# Shaping a minibinder against a bacterial peroxiredoxin

The target is a bacterial thioredoxin-dependent peroxiredoxin, an enzyme that reduces peroxides.

Target sequence: MTTATAAPETTPISLGSIAPDFSLPDSENKQWKLSKFLGKKPVALFFYPLDWSPTCTKENACFSRDLSRFGKCAEVAGISIDSVWSHKAWKTHMGLNHTLLADMQRKVCKAYGLYFPDANISQRATVLIGKNGKIAWVHVEPDITKERDYKELEDQLAKLQ

The starting binder has 63 residues in three helices: SPEAEKLMKKAQKLFDKLEKKGKISEDLRVPFEALKEIYAEEPGNRGAVRIAMREQYEEMKKL

Co-folded model of the target and the binder:
Amino acid sequence: MTTATAAPETTPISLGSIAPDFSLPDSENKQWKLSKFLGKKPVALFFYPLDWSPTCTKENACFSRDLSRFGKCAEVAGISIDSVWSHKAWKTHMGLNHTLLADMQRKVCKAYGLYFPDANISQRATVLIGKNGKIAWVHVEPDITKERDYKELEDQLAKLQ
Amino acid sequence: SPEAEKLMKKAQKLFDKLEKKGKISEDLRVPFEALKEIYAEEPGNRGAVRIAMREQYEEMKKL
């Protein structure tokens, strides 16, 4: 019999864990696979709730402007439960250049313990994965409606260099 | 779900009112229309749309 404890899919992945591998389609419907990048440079995964929201729009616009700094240091991808079609339309509307991955079945956010069941979405969270394939940093925003802090992300990426 | 339907209707009424006043920019219109389309076409994402449309509604109230 199960007691009322948090399911693994809602408990954020631990530092030092092996990052679960996955493959998700990008906005051009090409498969993006995590393990393709491991061993080459760190990976930064930006989980966010939904395309088109004002909060997510502000975050992704700022992130896209800073892409050259992050892209030199890490492979970067945003992940949400939106379709490939939504990501493509949103990227076109906003002029976004960074990779957006479609986790429509919620498999990846659940594997990383970032599933938010109340609205069937991911948490707003940042996951950094070192070249060794292990989780180097995880930050989950306590208020899903608040933008994440880029300064902390930059500091953590610098540590992975 | 009944609360999400109520929000969608409320947001549409405010949007229409603001549109008549010429206060709707493309930066607001395109996301608003996209959220409505997701709501109609992707039932599994309606909870997420409710959150995003609440944010949009609050932004529109400032106009």

The site includes the target's L50 to T55, the helix residues W85 and H93, and the loop residues R106, A119 and N120. The binder faces it with helices 2 and 3 and the loop between them.

All structures and outcomes here come from computer prediction, and none has been measured. Each mutant is made from, and compared with, the baseline, meaning the best design so far. Changes are always to the binder.

## The face of helix 3 and the edge of helix 2

What does A48L do in helix 3?

Result: The mutant is predicted to bind far more weakly. Binder A48 rests against target L50, and with leucine the model finds no reliable placement for the binder. The fit probably leaves room for little more than a methyl group.

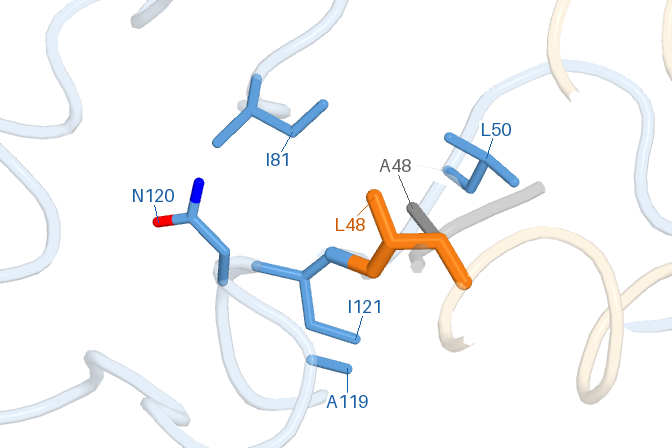
A48L beside target L50, I81 and A119, with the old side chain gray, the new one orange and target residues blue. Only one of the repeated predictions is pictured each time, with dashes for its possible hydrogen bonds; the text follows the consensus of the predictions, so the two can differ.

How does E26Q, in helix 2, compare?

Result: Predicted affinity is essentially unchanged. Either side chain only grazes target H93, so the charge seems unimportant. Binder G44 also loses its backbone hydrogen bond to target R106, at no apparent cost.

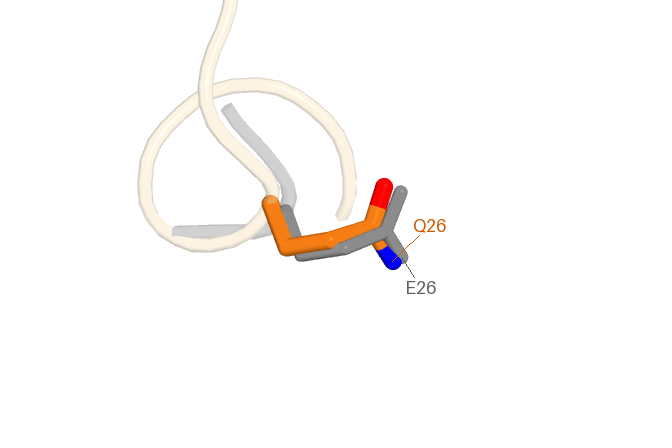
E26Q, with no target residue near enough to draw.

What happens with V49K + I51S + E59M?

Result: This mutant scores far below the baseline, and its docking becomes uncertain. In the baseline, binder V49 brushes target L50, I51 brushes target A119 and I121, and E59 lies against target P54. Making two nonpolar positions polar may be costly, but the three effects cannot be separated.

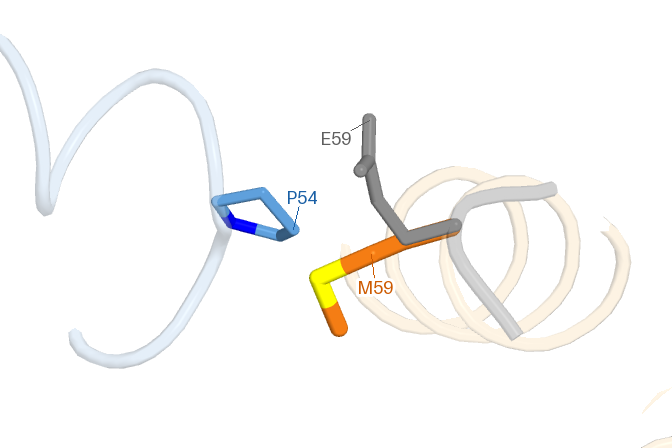
E59M near target P54, with the mutant overlaid on the earlier design's pose.

How does an aromatic ring fare in A48F?

Result: By the model, the mutant is much less likely to bind, and no dependable complex emerges. Like leucine, phenylalanine is probably too bulky for the space against target L50.

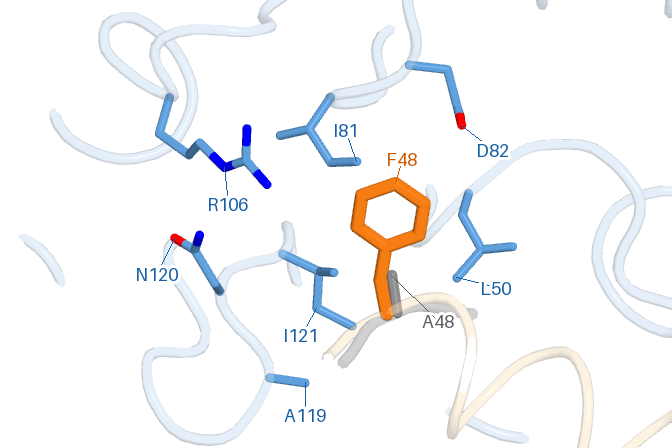
A48F among target L50, I81, R106 and A119.

What about A52L, one helical turn along?

Result: Predicted affinity decreases sharply. Binder A52 sits against target S53, whereas the leucine mutant has no clear binding position. Helix 3 appears to run too close to the target here for a large side chain.

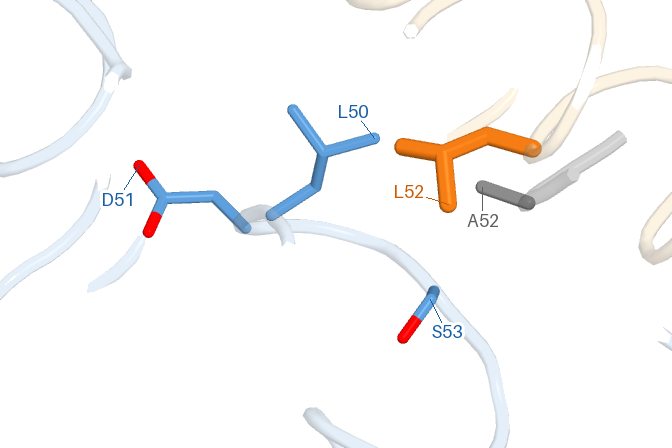
A52L beside target L50, D51 and S53.

## Helix 2 and the contacts at target P54 and T55

What is the effect of V30M + I38S + E55I?

Result: The mutant scores far below the baseline and cannot be placed reliably. Binder V30 had rested on target W52 and H93, and I38 had skimmed target W52, D82 and S86. Binder E55 had lain against target P54 and hydrogen-bonded to target T55, including its backbone. Isoleucine's side chain cannot make those bonds, though the other changes may contribute.

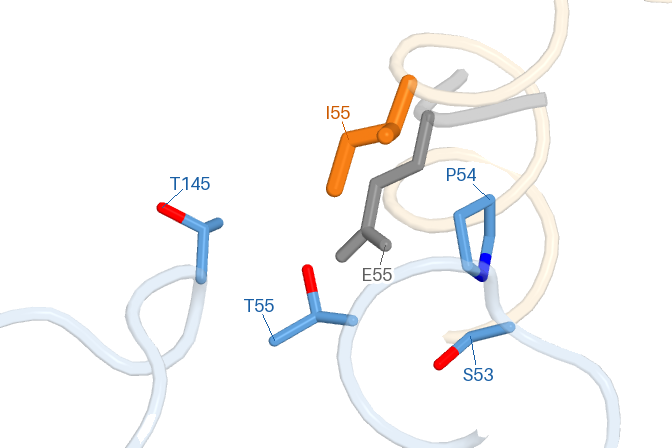
E55I near target S53, P54, T55 and T145.

How does D27P + A34L + E55N turn out?

Result: Binding is predicted to be far weaker, with no convincing arrangement of the two chains. Binder D27 only grazed target H93, but A34 sat directly on target W52. Leucine could crowd that ring, proline could disturb helix 2, and asparagine may fall short of target T55. No single cause is isolated.

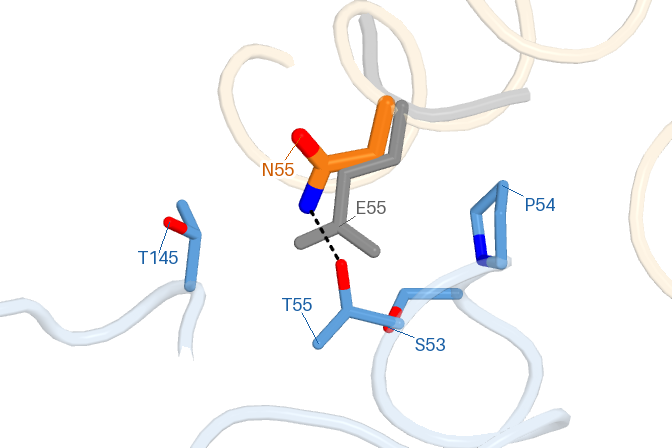
E55N near target P54, T55 and T145.

What does shortening the acid with E59D do?

Result: The mutant scores level with the baseline. Binder E59 lies against target P54, while aspartate hardly reaches it, suggesting that this contact contributes little.

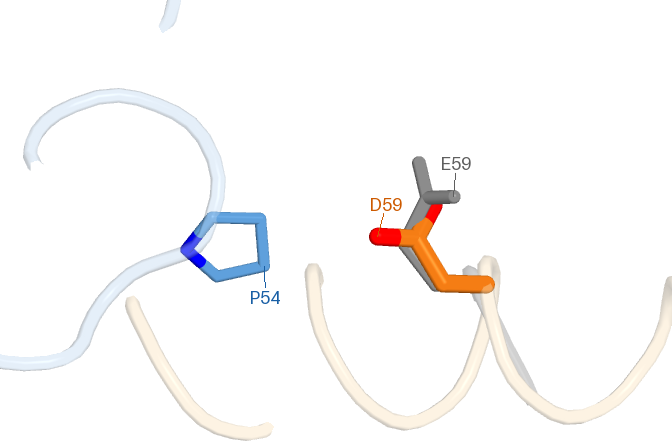
E59D beside target P54.

What follows from removing a side chain with E37G?

Result: Predicted affinity stays about the same. Binder E37 rests on target W85, and glycine makes no lasting contact, so the glutamate seems dispensable.

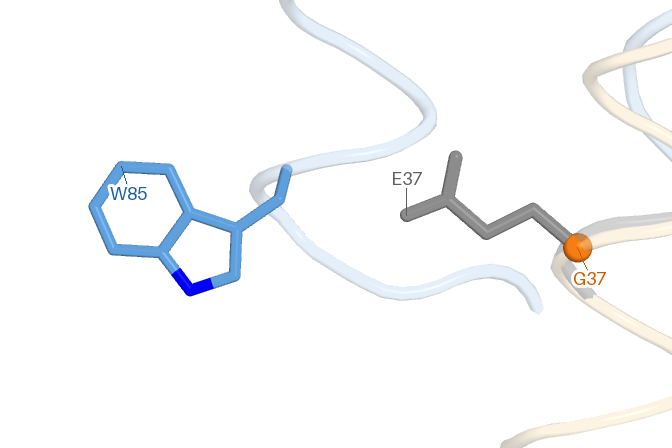
E37G beside target W85.

How does A34D behave in helix 2?

Result: The mutant is far less likely to bind, by the model, which cannot settle on a complex. Binder A34 presses on target W52. Aspartate adds bulk and charge against that ring, and burying a carboxylate there is probably costly.

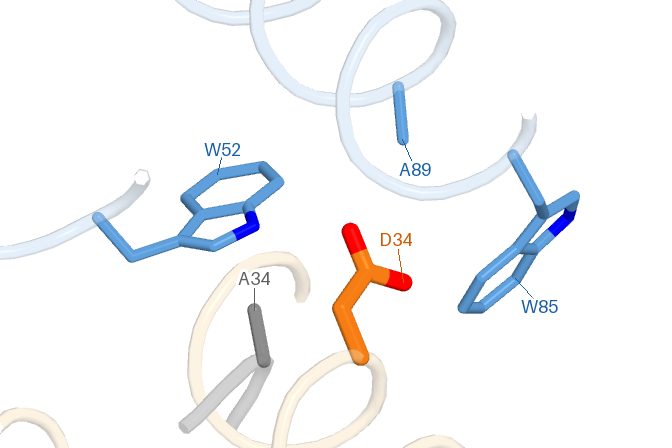
A34D near target W52, W85 and A89.

## The target's tryptophans and the binder's loop

What does reversing the charge with E37K do?

Result: The mutant is predicted to bind more tightly. Lysine keeps the contact with target W85, and binder A52 now also meets target L50. Since glycine made little difference, the gain probably comes from lysine itself, whose positive charge and long chain can suit an aromatic ring. E37K joins the baseline.

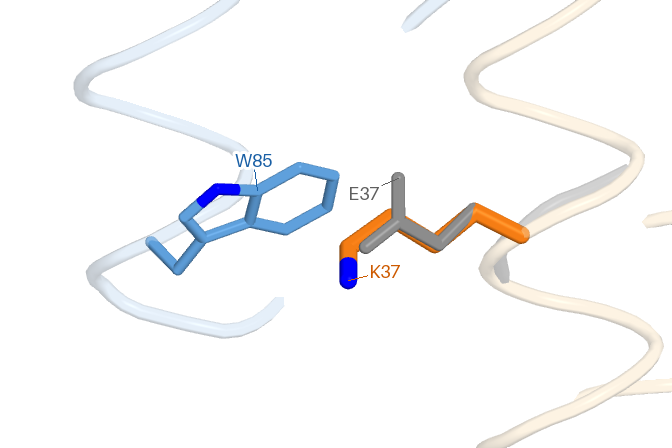
E37K against target W85.

What does Q56W do in helix 3?

Result: Predicted affinity increases. Binder Q56 only brushed target P54, whereas tryptophan lies against it and hydrogen-bonds to the backbone of target W52. An indole offers both a flat surface for proline and an NH donor, which plausibly explains the gain. Q56W is carried forward.

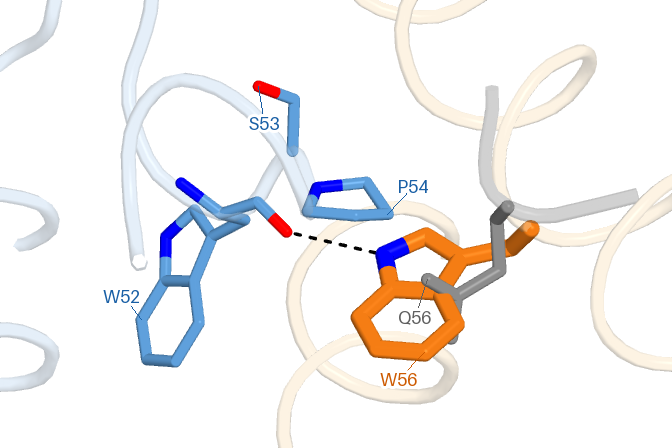
Q56W beside target W52, S53 and P54.

How does A34Y + E42F + N45D compare?

Result: It scores far below the baseline. Binder Y34 extends from target W52 to W85 and A89, and binder D45 replaces a hydrogen bond to target R106 with a salt bridge. However, binder F42 gives up the glutamate's hydrogen bond to target S83. Binder I38, G44 and A52 also lose their respective contacts with target W85, R106 and L50. The larger rings may shift the fit, but no change can be singled out.

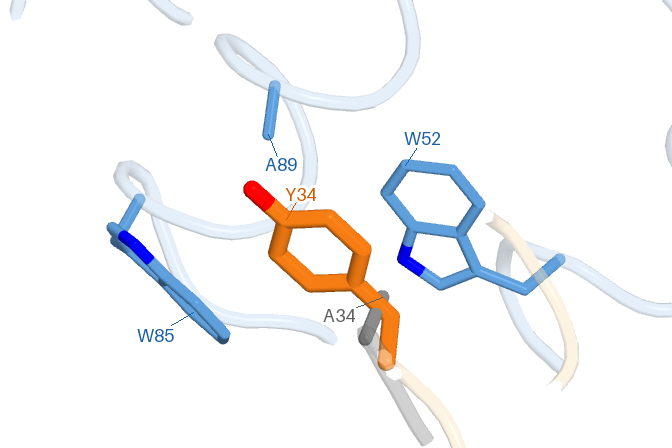
A34Y among target W52, W85 and A89.

What happens with N45L alone, in the loop?

Result: The mutant is predicted to bind far more weakly. Leucine settles against target I81 but cannot replace asparagine's hydrogen bond to target R106, and binder G44 loses its bond to that arginine too. The G44 bond alone was expendable in E26Q, so leaving the arginine without either partner is the likelier problem.

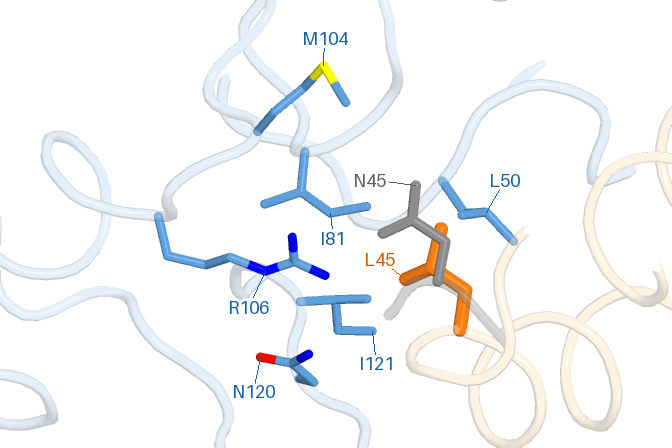
N45L near target I81, M104, R106 and N120.

What does D27N + V30M + I38Q do to helix 2?

Result: Predicted affinity decreases greatly. Binder N27 still grazes target H93, and M30 keeps that histidine contact but loses target W52. Binder Q38 leaves target W85 and only skims target L50, W52 and D82. Binder W56 gains target S53, while binder G44 loses target R106 and binder A52 loses target L50. Poorer nonpolar cover of the tryptophans may be responsible, though the changes are not tested separately.

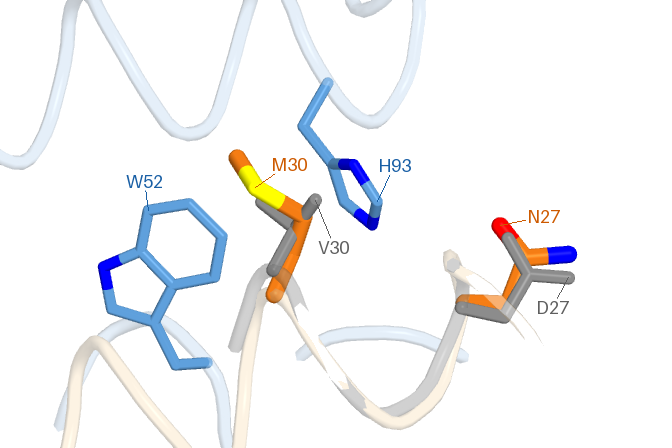
V30M and D27N near target W52 and H93.

## Helix 3 along target L50 to T55

What comes of L7I + A52G + R54N?

Result: The mutant is more likely to bind, by the model. Binder positions 7 and 54 make no lasting target contact before or after. Binder A52 had rested on target L50 and S53, while glycine lightly touches these and P54. Relief of crowding would fit the A52L result, but the contacts do not establish which change helps. All three enter the baseline.

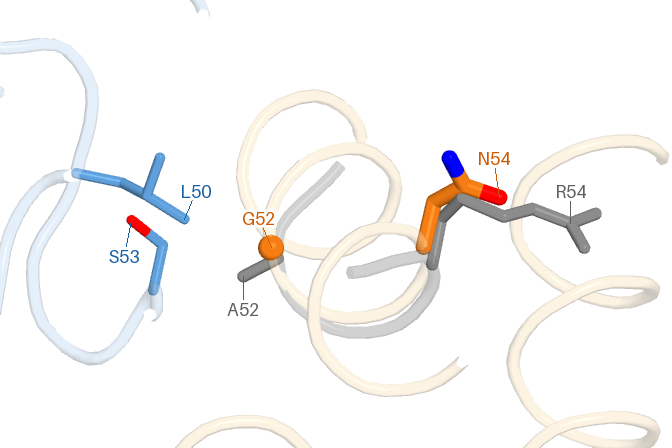
A52G and R54N, with target L50 and S53.

How does V49W fare?

Result: It scores below the baseline. Binder V49 brushes target L50, while tryptophan finds no stable contact, so the extra bulk adds no useful interface.

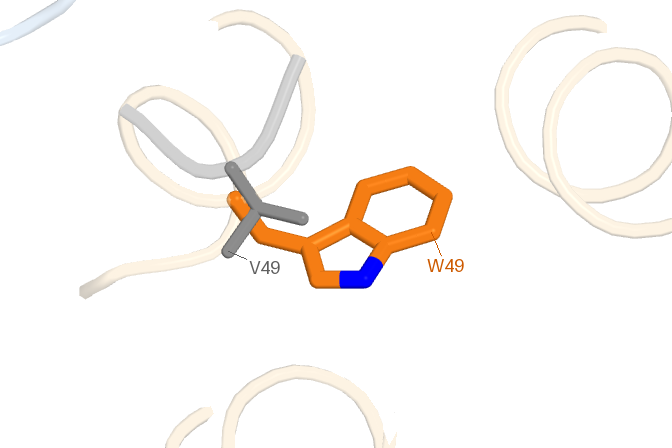
V49W, with no target residue near enough to draw.

What about V49L at the same position?

Result: Binding is predicted to be weaker. Leucine still grazes target L50, but binder A48 trades its contact with that residue for a backbone-to-backbone hydrogen bond with target A119. Both larger replacements for valine do worse, although the contacts give no clear shared reason.

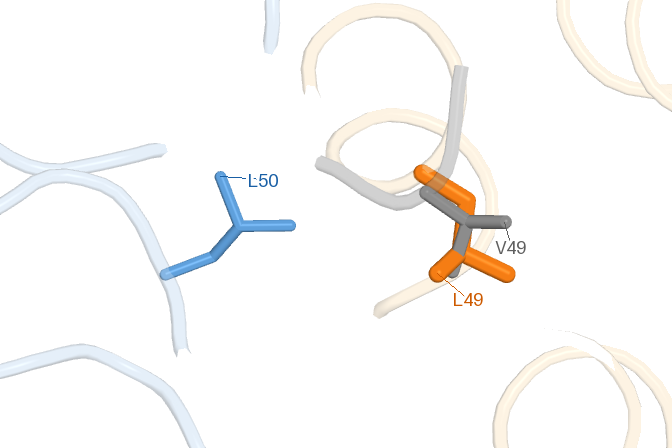
V49L beside target L50.

What is the effect of P31A + E55S + E59F?

Result: Predicted affinity decreases steeply. Binder A31 still meets target W52, and F59 still meets target P54. Binder S55, however, only skims target P54, T55 and T145, without the glutamate's hydrogen bonds. Binder L35 gains target L50 and binder A48 bonds to the target A119 backbone, while binder I38 loses target W85. Every mutant replacing E55 does far worse, which points to its hydrogen bonds, but each carries other changes too.

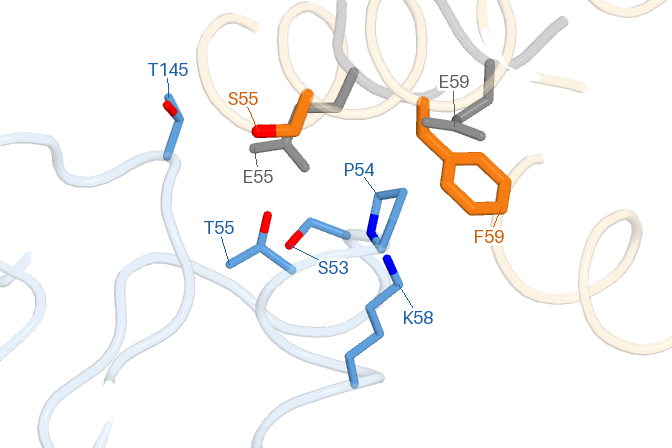
E55S and E59F near target P54, T55, K58 and T145.

## What this target wants

The best design carries L7I + E37K + A52G + R54N + Q56W. It scores far above the starting binder, and its interface is predicted with confidence.

Final sequence: SPEAEKIMKKAQKLFDKLEKKGKISEDLRVPFEALKKIYAEEPGNRGAVRIGMNEWYEEMKKL

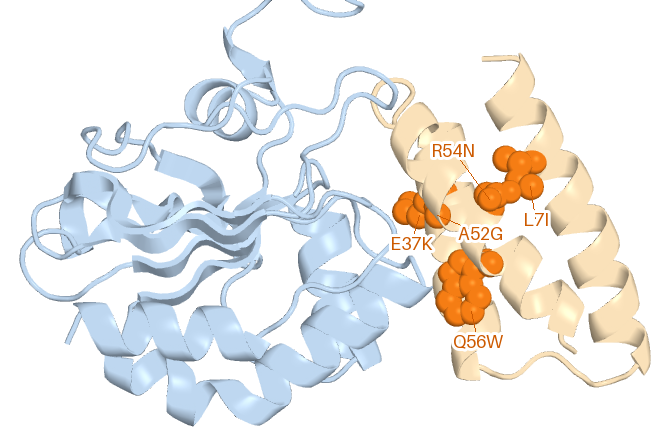
The final complex, with the target pale blue, the binder pale orange and side chains that differ from the start as orange spheres.

On helix 2, the predictions favor compact nonpolar side chains around target W52, supplied by binder V30, P31, A34 and L35. Binder K37 and I38 cover target W85, with lysine preferred over glutamate at 37. In the loop, they favor a hydrogen-bonding partner for target R106 at binder N45, beside the G44 backbone that bonds to target R106 and N120.

On helix 3, they favor small residues at binder positions 48 and 52, and valine over larger side chains at 49, while binder I51 rests on target A119. Farther along, binder W56 covers target P54 and bonds to the target W52 backbone. Binder E55 appears worth keeping for its hydrogen bonds to target T55.

The clearest things to avoid, by the model, are bulk at binder positions 48 and 52, an acid at 34 and a nonpolar side chain at 45. Binder positions 26 and 59 tolerate the conservative changes tried.